The starting design is a 91-residue minibinder that rests one helix and nearby loops against its target, a peptidase A2 domain-containing protein from Thermoplasmatales archaeon I-plasma. All structures and binding effects described here are predicted by computation, not measured.

Target sequence: MPIISLEWDQSTRLFRLPVLVGIKVPSAVKTPATPPFIKAMFYLDTGSGISAVTDGEISKLGIDYNSLPTQQLAGVGGFTQGHFLTNVTFTVFTNVGPETVNLPKINVMPSEISKKVETGRGIYKRRGTQSAKMICLLGIDFLETIKGVLNLDFVNKKGEISY

Starting binder sequence: MRVRREGDRLYVDLPETGDLLAEARLLEDGDVRIVVRPEGAVFVALGKDLTDAELRVFFDLVIARSPPEYAEALEEAFRAVRDFLRELRRR

The predicted pose of the binder on its target:
């Protein structure tokens, strides 16, 4: 039974693993000088139906974020616009070797999201810019595609996907 | 197969033609750029964080997309690049 091991990351308090991400290119199209994959850290997120990469990571594949197709994404507080990639491959390493999974569509998110904020009250108000770095997410679509059983131990900080 | 080392650069030439099959180069930011040129195609990887197993996956993809007569030379290129990356990690 193949097992994908997940690493506990203390700084995010999430389980994660490295993934080789590639775009499945039709055989009739050549993309010279383009890497066949990039390596990115993916964080397990069972609250996401579809996996996601950041624009910073996919730029390493020579992909321009702003040229990607868009779609409306449902989320907390309503709908937002997002970009997506189709025909994506994820290669992960198991106890018995590499496993390649094809995902028909994944989300692409900006690497950094900025928002203006105010803190304090009255004459002590301060204005600033709050920003957050986005991370790559391993979603339900991956687990369903591989037919994986997820086992997480938050006491011993051990995570596995068996299939 | 001819493997040449010039400082922080590795070159792997085809034995029959002398054409450059593969090159690995240590970049200024500490990363390693790997370029493999089987006939009519160019494949690129950044190798700083690649394990031996991940490098194997890269070369398997190159071999699968290359004419079969290149397979032996590409296997030797894999070994040369792997050894080069191992050496750089020891520094």

On the binder's helix, A53, E54 and V57 cover a hydrophobic patch formed by target L20, F93 and P98, while F58 and L61 lie against target P36 and F37. Target K39 forms a salt bridge with binder E54 and a hydrogen bond with the backbone of binder D49. Binder V42 touches target A33.

The first mutant changes V to K at position 57 and scores below the starting design. Valine sits against target L20, F93 and P98, whereas lysine yields no reliable bound arrangement, probably because a charge is poorly accommodated among these nonpolar groups.

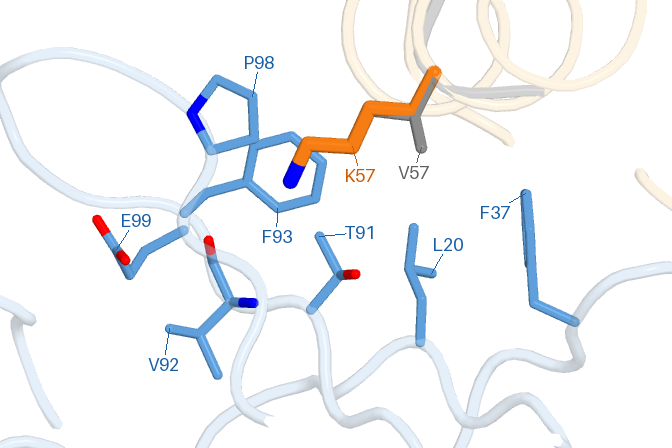
V to K at position 57 near target L20, F93 and P98, with the mutant overlaid on the earlier pose, the old side chain gray, the new one orange and target residues blue. Here and below, any dashes link polar atoms that lie close in one sampled model; a bond that most other predictions lack is treated as absent in the text.

Changing V to A at position 44 makes predicted binding much stronger. Valine only grazes the target loop from A33 to P36. With alanine the binder shifts, and residue 44 meets target P35 and forms a backbone hydrogen bond with target F37. Binder A45 also reaches F37, binder L46 bonds backbone to backbone with target K39, and binder D31 gains a salt bridge to target K60. The benefit probably comes from this new strand pairing. The mutant becomes the best design so far.

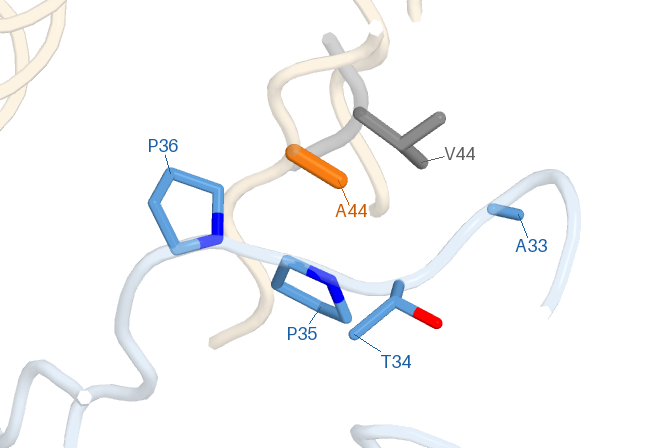
V to A at position 44, beside target A33, T34, P35 and P36.

Replacing A with R at position 45 is predicted to be highly damaging. Alanine fits against target F37, but arginine finds no lasting partner. The binder moves, losing the bond from its L46 to target K39 and its salt bridge to target K60, which suggests that the long side chain disturbs the pairing.

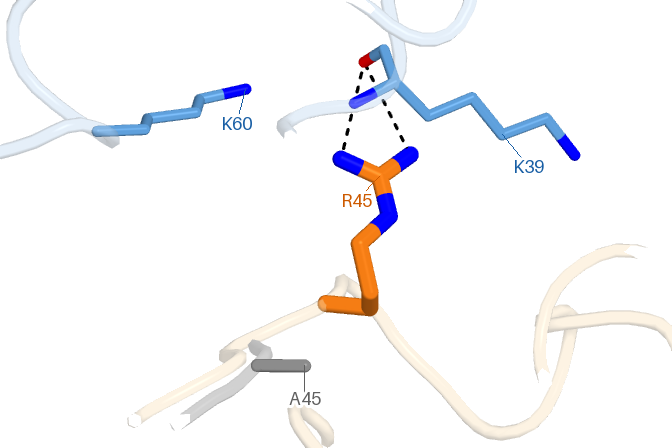
A to R at position 45 with target K39 and K60, the old binder overlaid on the new pose.

Together, D to E at position 49 and F to M at position 58 sharply decrease predicted affinity. Residue 49 keeps its backbone bond to target K39, while methionine contacts target L20 and F37 instead of P36 and F37. The pose shifts, separating binder A45 from F37 and breaking the backbone bond from binder K48 to K39. Losing the aromatic ring may matter, but neither change is tested alone.

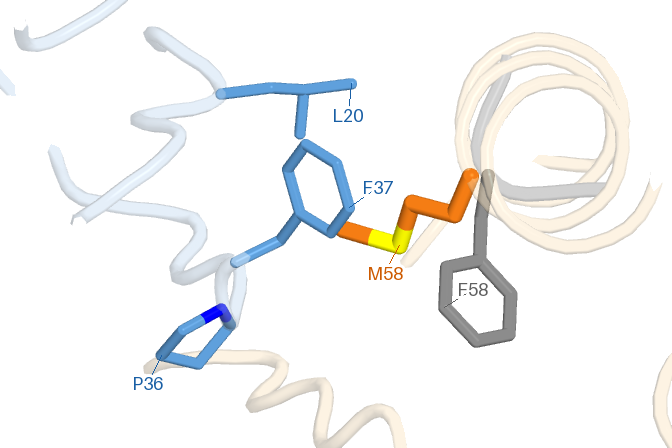
F to M at position 58, among target L20, P36 and F37.

The change from L to S at position 61 is predicted to be tolerated, scoring about level with the best design so far. Leucine touches target P36 and serine makes no persistent contact, so this interaction seems dispensable.

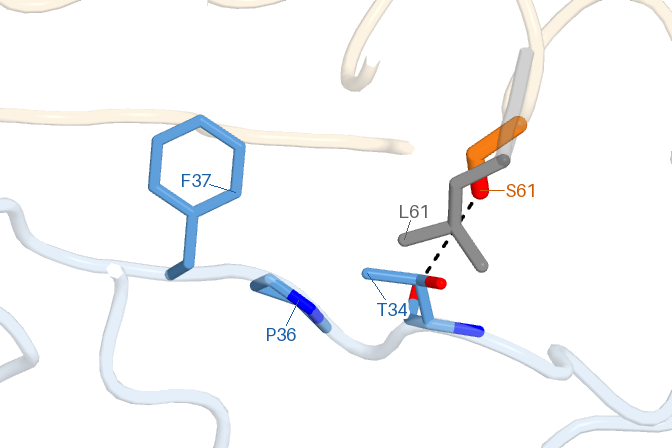
L to S at position 61, near target T34, P36 and F37.

With E to Y at position 54, predicted binding is far weaker. Glutamate lies against target L20 and F93 while forming its salt bridge with target K39. The bulkier, neutral tyrosine cannot supply that charge, and the model finds no convincing complex.

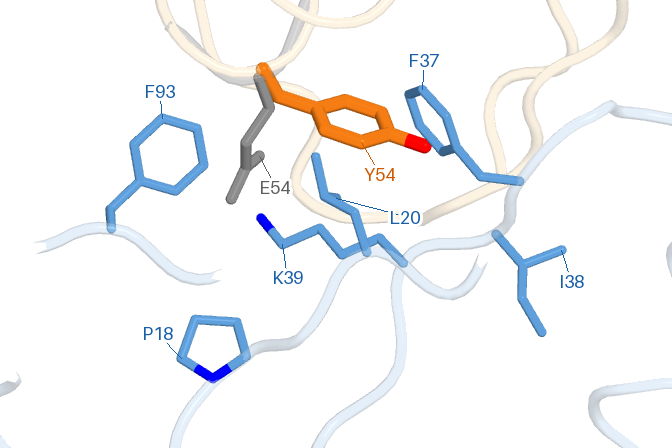
E to Y at position 54, overlaid on the earlier pose near target L20, K39 and F93.

A mutant carrying L to E at position 50 scores far below the best design so far. Leucine leans on target K39, and with glutamate the binder has no dependable placement. An acid might seem a natural partner for lysine, but this position may instead need to cover lysine's hydrocarbon stem.

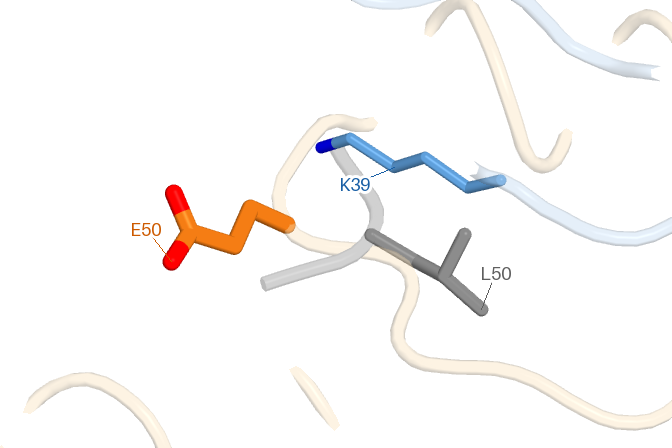
L to E at position 50, overlaid on the earlier pose beside target K39.

Exchanging V for Y at position 57 is predicted to be advantageous. Tyrosine retains valine's contacts with target L20, F93 and P98, extends to F37 and T91, and hydrogen bonds to T91 and T100. Its ring appears to fill the patch while its hydroxyl reaches the polar rim, a combination lysine does not offer. This change is carried forward, although it leaves binder K48 near the like charge of target K60.

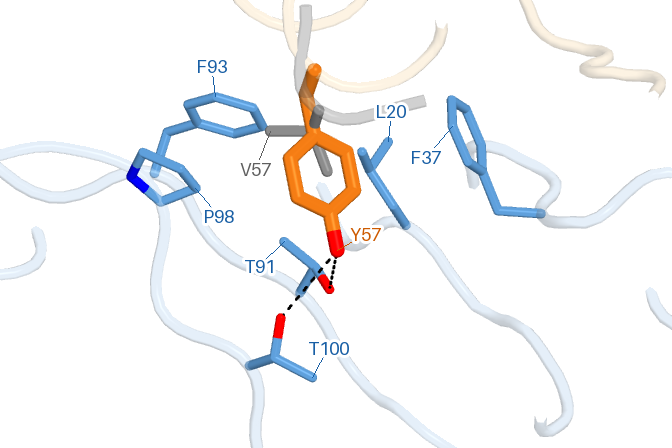
V to Y at position 57, with target L20, F37, T91, F93, P98 and T100.

Predicted affinity decreases steeply when K to N at position 48 accompanies L to I at position 61. Lysine bonds through its backbone to target K39, which asparagine only brushes, and neither residue at 61 holds a contact. The lost bond may outweigh any relief of repulsion from target K60, though the two changes cannot be separated.

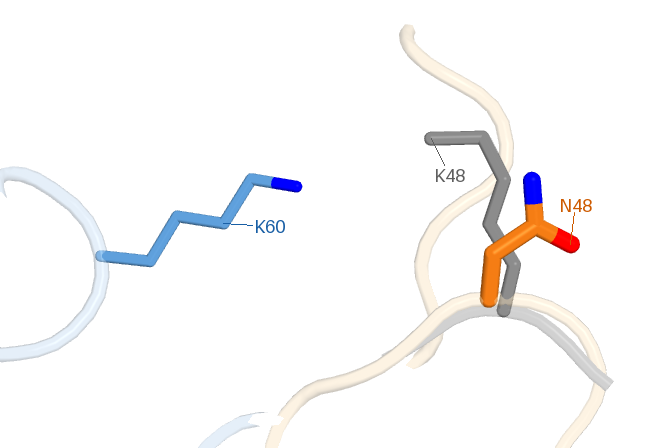
K to N at position 48, near target K60.

Changing L to E at position 46 leaves predicted binding essentially unchanged. Glutamate loses leucine's contact with target I38 but still touches target K60 and keeps the backbone bonds to target F37 and K39. Binder R33 also gains a hydrogen bond to the K60 backbone. The main chain seems to matter most here, and the change is not retained.

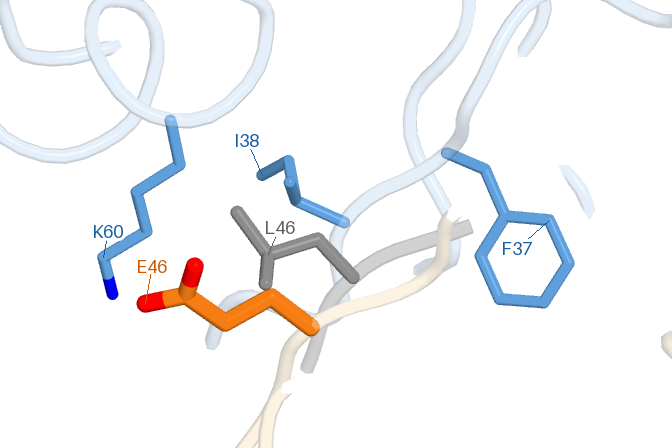
L to E at position 46, beside target F37, I38 and K60.

The combination of F to P at position 43 and A to E at position 44 is predicted to be very damaging. Proline sits more closely on target P36 than phenylalanine does, but glutamate gives up alanine's contact with target A33 and merely skims T34 to F37. Binder L46 and K48 both lose their backbone bonds to target K39. Either proline's constrained backbone or the added charge could unsettle the strand.

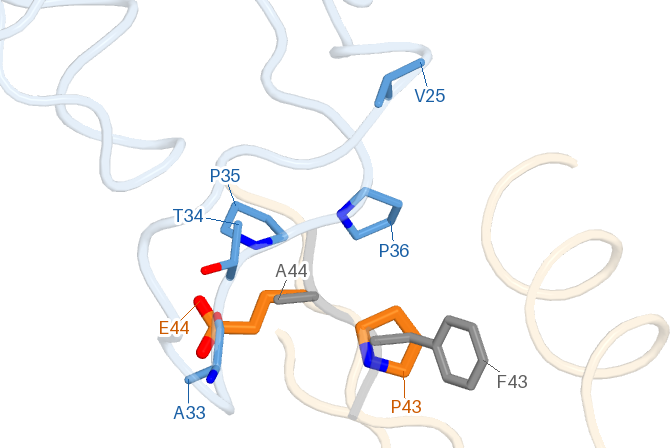
F to P at position 43 and A to E at position 44, along target A33 to P36.

Predicted binding is weaker with A to R at position 53. Both residues contact target F93, but with arginine, binder Y57 loses its hydrogen bond to target T100. The larger side chain may nudge the helix out of place.

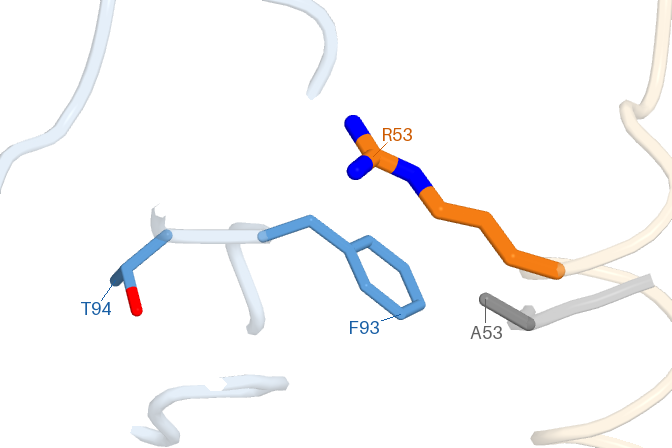
A to R at position 53, next to target F93 and T94.

Shortening E to D at position 54 causes a large decrease in predicted affinity. Aspartate preserves the salt bridge with target K39 but no longer reaches target L20 or F93, and binder K48 loses its backbone bond to K39. Charge alone therefore seems insufficient without glutamate's length.

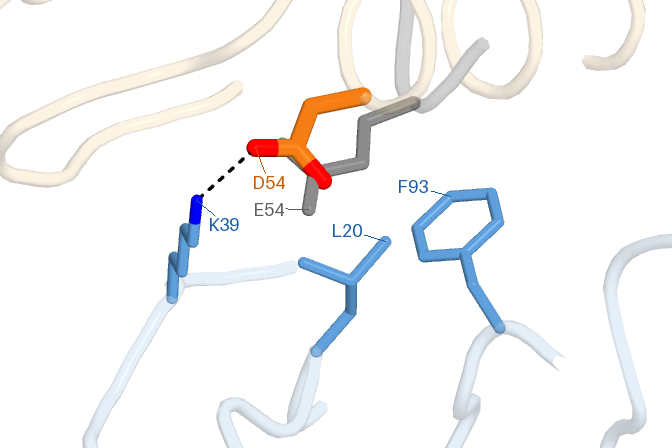
E to D at position 54, with target L20, K39 and F93.

Pairing V to A at position 42 with E to R at position 54 scores far below the best design so far, and no credible complex emerges. Valine has only glancing contact with target P32 and A33, whereas arginine replaces the acidic partner of target K39 with a like charge. That reversal is the likelier cause, although it is not isolated.

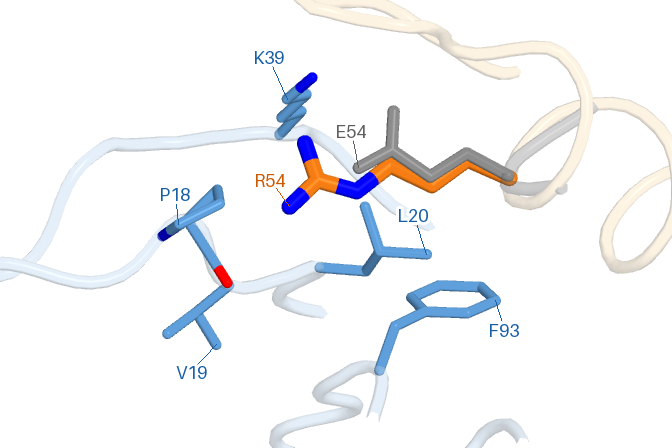
E to R at position 54, overlaid on the earlier pose near target L20, K39 and F93.

With A to V at position 44 and L to V at position 46, predicted affinity increases. Residue 44 trades its contact with target A33 for a backbone bond to target F37. Residue 46 releases target I38 but keeps its backbone bonds to F37 and K39 and its contact with target K60, against which binder D31 now also rests. Valine's preference for strands may steady the pairing, though neither change can be credited alone. The return of valine at 44 suggests that alanine's earlier advantage depends on context. Both changes are kept.

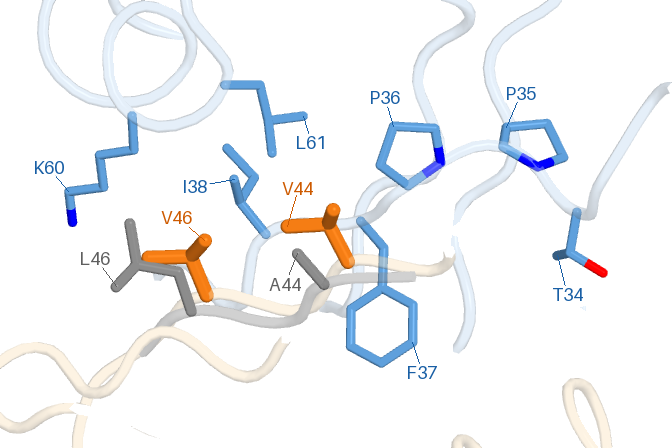
A to V at position 44 and L to V at position 46, with target P36, F37, I38 and K60.

This mutant is the best overall, scoring far above the starting design with a confidently modelled interface. Because position 44 has reverted, it differs from the start only by L to V at position 46 and V to Y at position 57.

Final binder sequence: MRVRREGDRLYVDLPETGDLLAEARLLEDGDVRIVVRPEGAVFVAVGKDLTDAELRYFFDLVIARSPPEYAEALEEAFRAVRDFLRELRRR

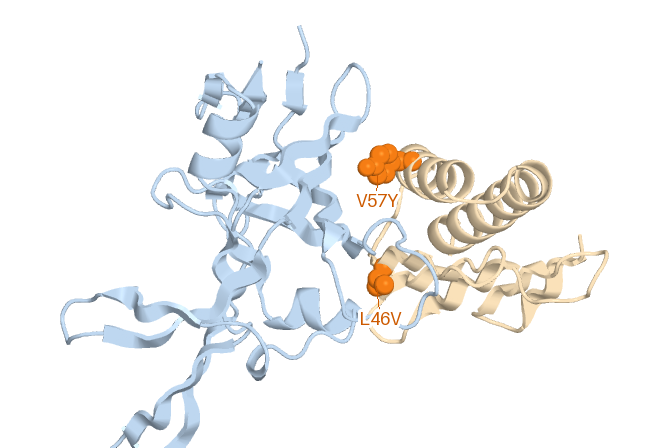
The final complex, with the target pale blue, the binder pale orange and side chains that differ from the start as orange spheres.

For this target, the predictions favor a binder that joins strand pairing to a well-fitted helix. Binder positions 44 to 46 should offer their backbone to target F37 and K39, with compact side chains such as valine, alanine and valine, while D31 supplies an acid for target K60. Target K39 is best met by the loop backbone at 49, leucine at 50 and glutamate at 54, which also reaches target L20 and F93. On the hydrophobic patch, the predictions prefer a small residue at 53 and tyrosine at 57, with its hydroxyl toward target T91 and T100. Phenylalanine at 58 is worth retaining on less direct evidence, while 46 and 61 allow some variation. They disfavor long basic side chains at 45, 53 and 57, an acid at 50, every tested replacement of E54, and changes that loosen the backbone bonds to target K39.